User: The target is lysozyme g from Epinephelus coioides: MGYGNIMNVETTGASWQTAQQDKLGYSGVRASHTMANTDSGRMERYRSKINSVGAKYGIDPALIAAIISEESRAGNVLHDGWGDYDSNRGAYNAWGLMQVDVNPNGGGHTARGAWDSEEHLSQGAEILVYFIGRIRNKFPGWNTEQQLKGGIAAYNMGDGNVHSYDNVDGRTTGGDYSNDVVARAQWYKTQKGF

The starting nanobody, numbered sequentially along its chain, is: EVQLVESGGGLVQPGGSLTLSCAASGFTFSKHIAAWYRQAPGKKRELVAGISPEGIIYYMDSVKGRFTISRDNAKNSVYLQMNSLRAEDTAVYYCATSLKSSRYRSRRVYVLDLWGQGTLVTVSS

All structures, and all verdicts on whether a change strengthens, weakens or preserves binding, are computed rather than measured.

The binder's I56, in CDR2, rests against target K23. Is I56T a gain, a loss or neutral for binding?

Advisor: A predicted loss, so the starting sequence remains the working design. No reliable pose emerges, but threonine may offer too little nonpolar surface for the lysine's hydrocarbon stem.

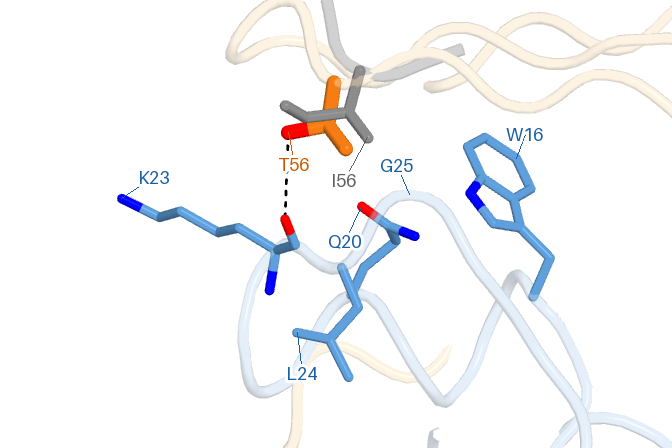
I56T near target W16, Q20, K23, L24 and G25, with the old side chain gray, the new one orange and target residues blue. The close-ups each come from a single predicted structure, whose polar contacts are dashed; the text goes by what most predictions agree on, which may be fewer bonds.

User: Binder I57 grazes target G25. How does I57H affect affinity?

Advisor: No discernible effect is predicted, and I57 stays. Histidine brushes target W16 and G25. The pose shifts, adding CDR3 contacts but separating binder I56 from target K23, so gains and losses may cancel.

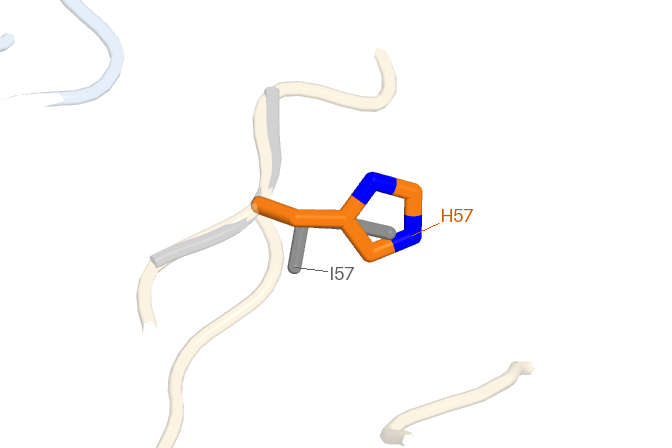
I57H, with no target residue close enough to draw.

User: Binder G50, in CDR2, lightly contacts target W16. Can I order G50W without worrying about losing binding?

Advisor: No, predicted binding drops sharply, so G50 stays. The complex cannot be placed with confidence. Probably a bulky indole does not fit where glycine had no side chain.

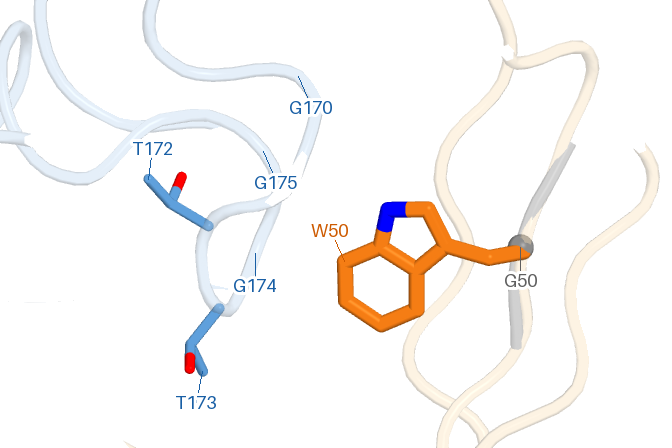
G50W, with the old binder overlaid on the new pose, near target G170 and T172 to G175.

User: In CDR3, binder Y104 lies against target Y85. Does Y104I disrupt association?

Advisor: No, predicted association improves slightly, and Y104I enters the working design. Isoleucine only skims target V77, so the contacts do not explain the gain.

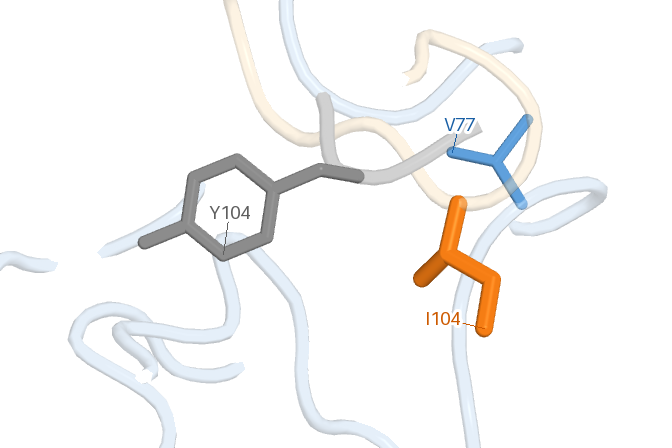
Y104I, with the old binder overlaid on the new pose, near target V77.

User: Binder S106, in CDR3, brushes target E71, G83, D84 and Q99. How should S106Y rank against the working design?

Advisor: Below it in predicted binding, so S106 stays. Tyrosine meets target D84, N93 and D101 and hydrogen-bonds to D101 and N103. However, the pose shifts and binder Y110 and L112 leave target Q17, which may outweigh those additions.

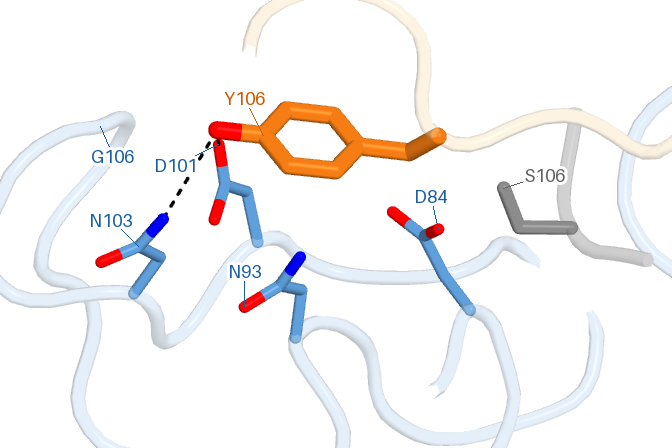
S106Y, with the old binder overlaid on the new pose, near target D84, N93, D101 and N103.

User: Binder S52, in CDR2, grazes target W16 and Q20. True or false: S52G weakens binding.

Advisor: True, it is predicted to become far weaker, and S52 stays. There is no dependable pose to inspect. Glycine may loosen the loop, or the lost hydroxyl may have supported its shape.

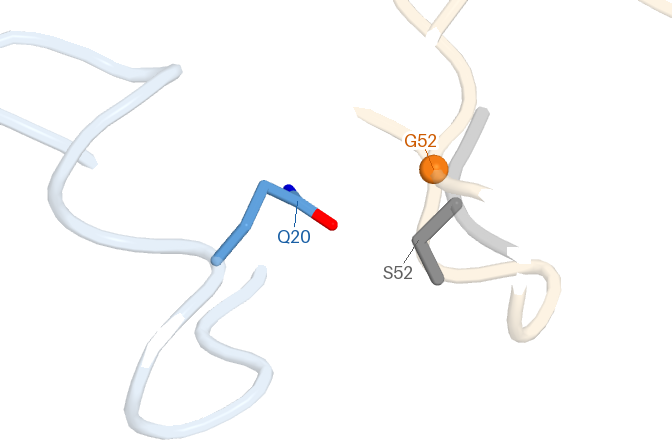
S52G near target Q20.

User: Binder L112, in CDR3, sits against target Q17. Label L112F as gain, loss or neutral.

Advisor: A predicted gain, and L112F joins Y104I in the working design. Phenylalanine keeps the same partner, and its flat ring plausibly covers the glutamine better than branched leucine does.

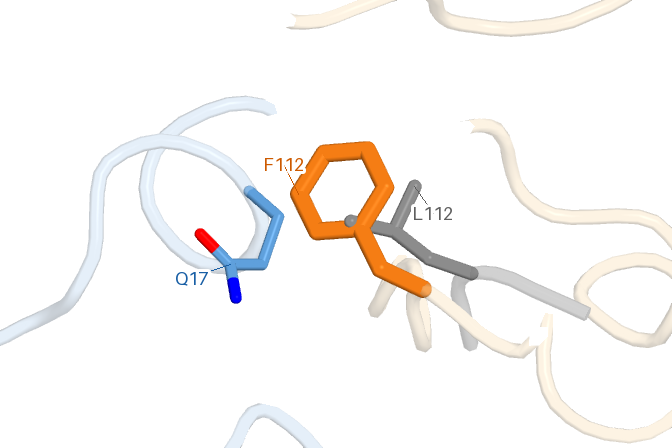
L112F near target Q17.

User: Binder V111, in CDR3, just reaches target T173 and G174. Evaluate the effect of V111I on affinity.

Advisor: Computed affinity is about the same, so V111 stays. Isoleucine settles against target T173 while binder V109 loses that contact, suggesting a trade. The shifted pose also pairs binder R108 with target D84 but brings binder R103 near the like-charged target K23.

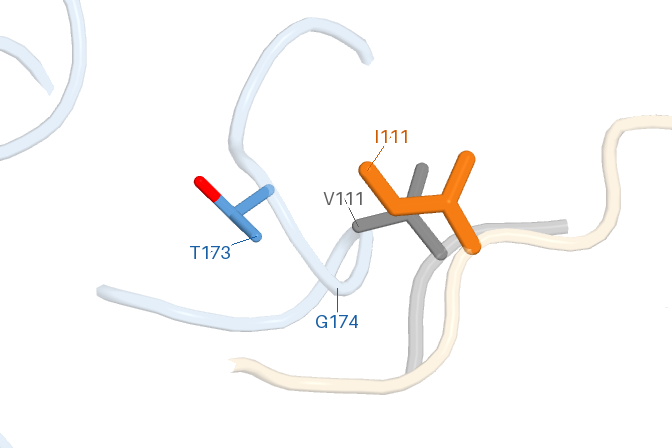
V111I near target T173 and G174.

User: Binder Y58, in CDR2, leans on target W16 and Y26. Can I order Y58F without losing binding?

Advisor: Yes, binding is expected to hold steady, though the working design keeps Y58. Phenylalanine still meets target W16, and some CDR3 contacts appear. The hydroxyl seems dispensable.

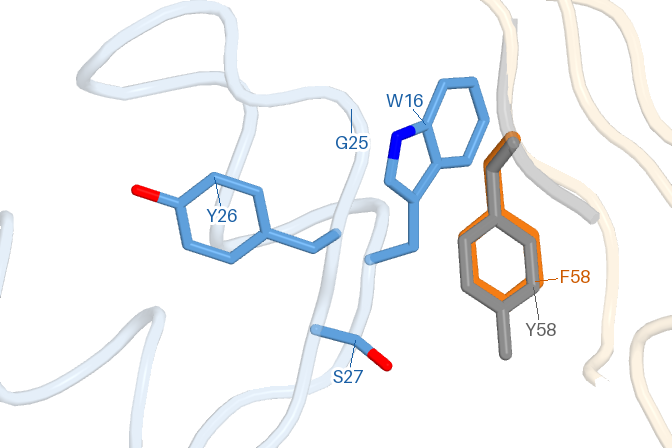
Y58F near target W16, G25, Y26 and S27.

User: Binder S106 now hydrogen-bonds to the backbone of target D84. With F112 in the binder, does S106Y disrupt association?

Advisor: Yes, modelled association weakens, and S106 stays. Tyrosine loses that bond and only grazes target T173 in a shifted pose, although polar contacts form elsewhere. Both designs with this change move the binder, suggesting that the ring is hard to accommodate.

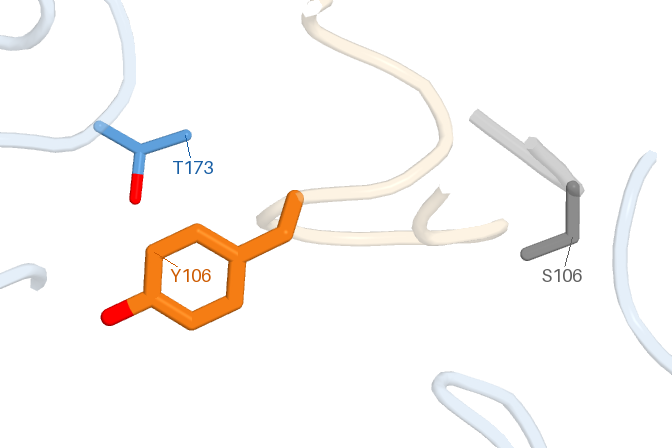
S106Y, with the old binder overlaid on the new pose, near target T173.

User: Binder I104 now rests on target T173. Where does I104A rank?

Advisor: Level with the working design in predicted binding, so I104 stays. Alanine contacts target Y85 and their backbones hydrogen-bond, while binder S106 bonds to target Q99. These contacts may compensate for the smaller side chain.

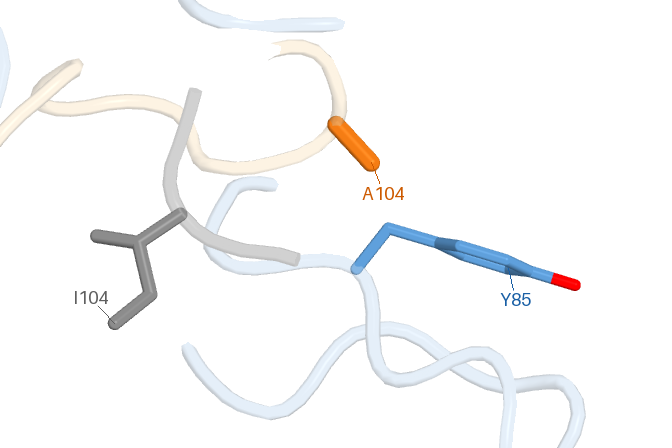
I104A, with the old binder overlaid on the new pose, near target Y85.

User: Binder I57 still skims target G25. True or false: I57T makes a weaker binder.

Advisor: True, according to the prediction, so I57 stays. Threonine keeps that faint contact and salt bridges appear elsewhere, so the contacts do not readily explain the loss. Since histidine is tolerated, polarity alone is an unlikely cause.

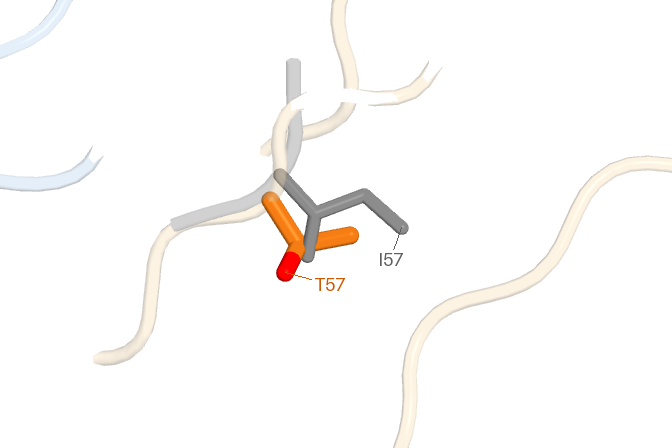
I57T, with no target residue close enough to draw.

User: Binder I56 now nestles against target K23 and L24. Is I56W a gain, a loss or neutral?

Advisor: A large predicted loss, so I56 stays. No trustworthy pose results. With both threonine and tryptophan faring worse, this spot seems to need a nonpolar side chain of moderate size.

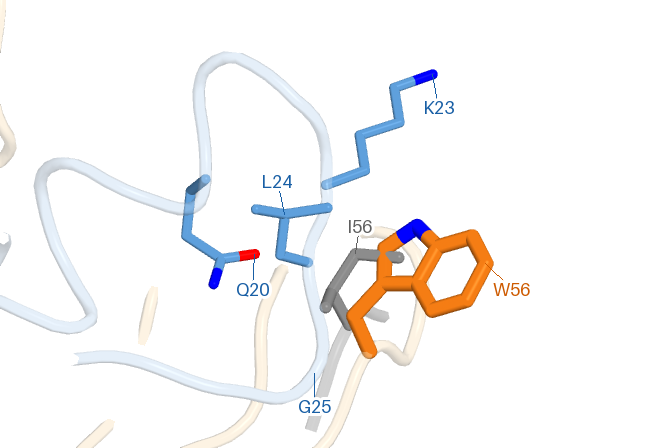
I56W near target Q20, K23, L24 and G25.

User: Binder R103, in CDR3, lightly contacts target D84 and Y85. What does R103S do to affinity?

Advisor: Predicted affinity increases, and R103S joins Y104I and L112F in the working design. Serine has no consistent target partner, so no new contact explains the gain. Removing a long, charged side chain that contributes little may help the arginine-rich loop settle.

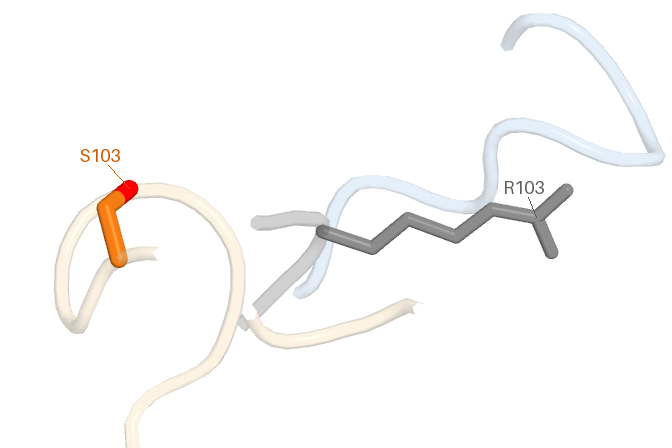
R103S, with the old binder overlaid on the new pose and no target residue close enough to draw.

User: Binder I33, in CDR1, presses against target W16. Can I order I33A without risking binding?

Advisor: No, binding is expected to fall steeply, so I33 stays. Alanine makes no lasting target contact. Binder I104 gains contacts with target Y85 and D86, but these apparently cannot replace the nonpolar cover on the tryptophan.

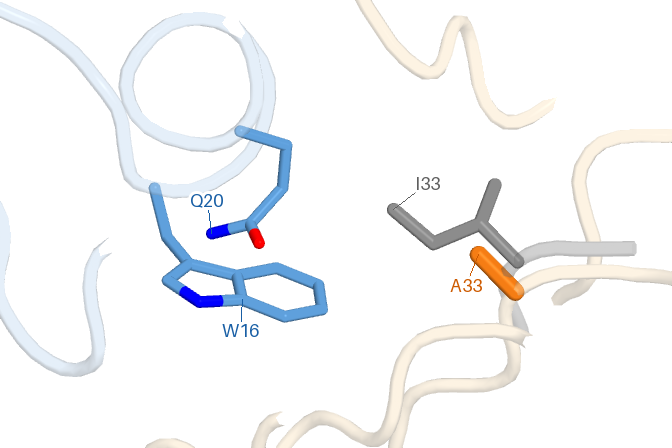
I33A near target W16 and Q20.

User: Binder Y58 lies against target W16. Does Y58L disrupt association?

Advisor: Yes, predicted association weakens, and Y58 stays. Leucine still reaches target W16 and also meets Y26, so contact alone seems insufficient. Because phenylalanine is tolerated, a flat aromatic face is probably what suits this spot.

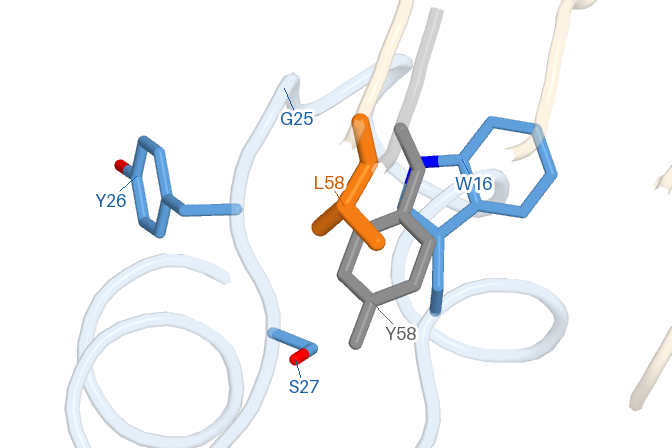
Y58L near target W16, G25, Y26 and S27.

User: Given binder I33's contact with target W16, how should I33L rank?

Advisor: Level with the working design in computed binding, so I33 stays. Leucine contacts target W16, Q17 and Q20, while other contacts come and go. Unlike alanine, it seems to retain enough hydrophobic bulk.

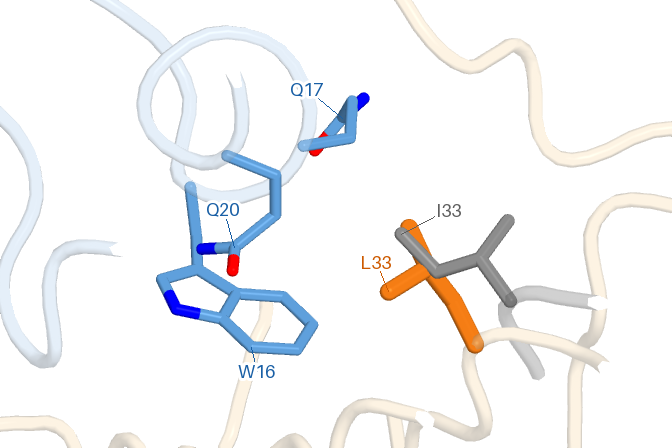
I33L near target W16, Q17 and Q20.

User: Binder R105, in CDR3, grazes target H79. True or false: R105N weakens binding.

Advisor: True, it is predicted to weaken, and R105 stays. Asparagine contacts target D84, with a backbone hydrogen bond, and binder R107 forms a salt bridge with target E70. Binder E54 loses its packing against target K23, which may contribute, but the contacts give no clear explanation.

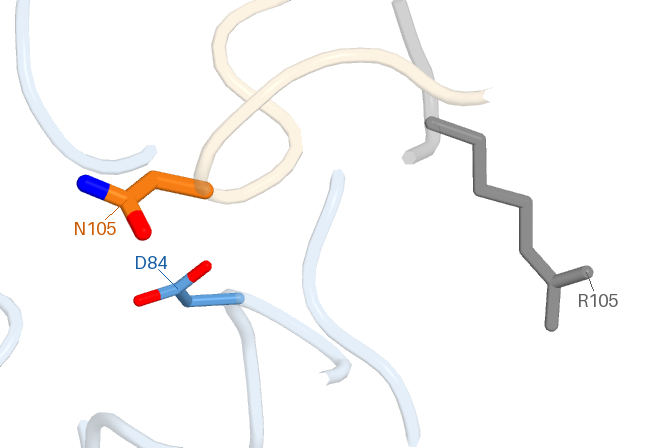
R105N, with the old binder overlaid on the new pose, near target D84.

User: Which design is best overall?

Advisor: The one carrying R103S, Y104I and L112F: EVQLVESGGGLVQPGGSLTLSCAASGFTFSKHIAAWYRQAPGKKRELVAGISPEGIIYYMDSVKGRFTISRDNAKNSVYLQMNSLRAEDTAVYYCATSLKSSSIRSRRVYVFDLWGQGTLVTVSS

Its predicted binding is far better than that of the starting design, and its interface is modelled with moderate confidence.

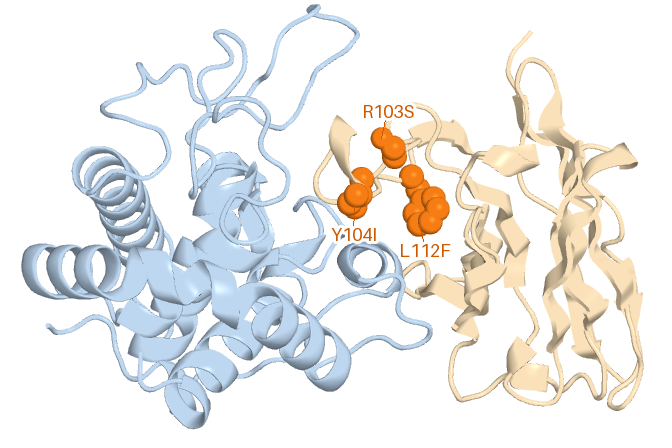
The final complex, with the target pale blue, the binder pale orange and the side chains that differ from the start as orange spheres.

User: What does this target want from a binder?

Advisor: The predictions favor a snug, largely nonpolar fit around the target's W16 to K23 stretch. Binder I33, framework L47 and Y58 surround target W16, with isoleucine or leucine suiting position 33 and an aromatic ring suiting 58. Binder E54 and I56 meet target K23, and 56 does best with medium-sized, nonpolar isoleucine. On the target's helix, Q20 meets binder Y110, and Q17 meets binder position 112, where phenylalanine outperforms leucine.

In the final model, binder V109 also contacts target T18 and T173, and binder R108 forms a salt bridge with target E71. Contacts from binder positions 103 to 108 vary considerably between designs, so a new bond there is weak evidence of improvement. The predictions favor serine at 103 and 106, isoleucine or alanine at 104, and arginine over asparagine at 105.

On the binder, they disfavor tryptophan at 50 or 56, tyrosine at 106, glycine at 52, threonine at 56 or 57, alanine at 33 and leucine at 58.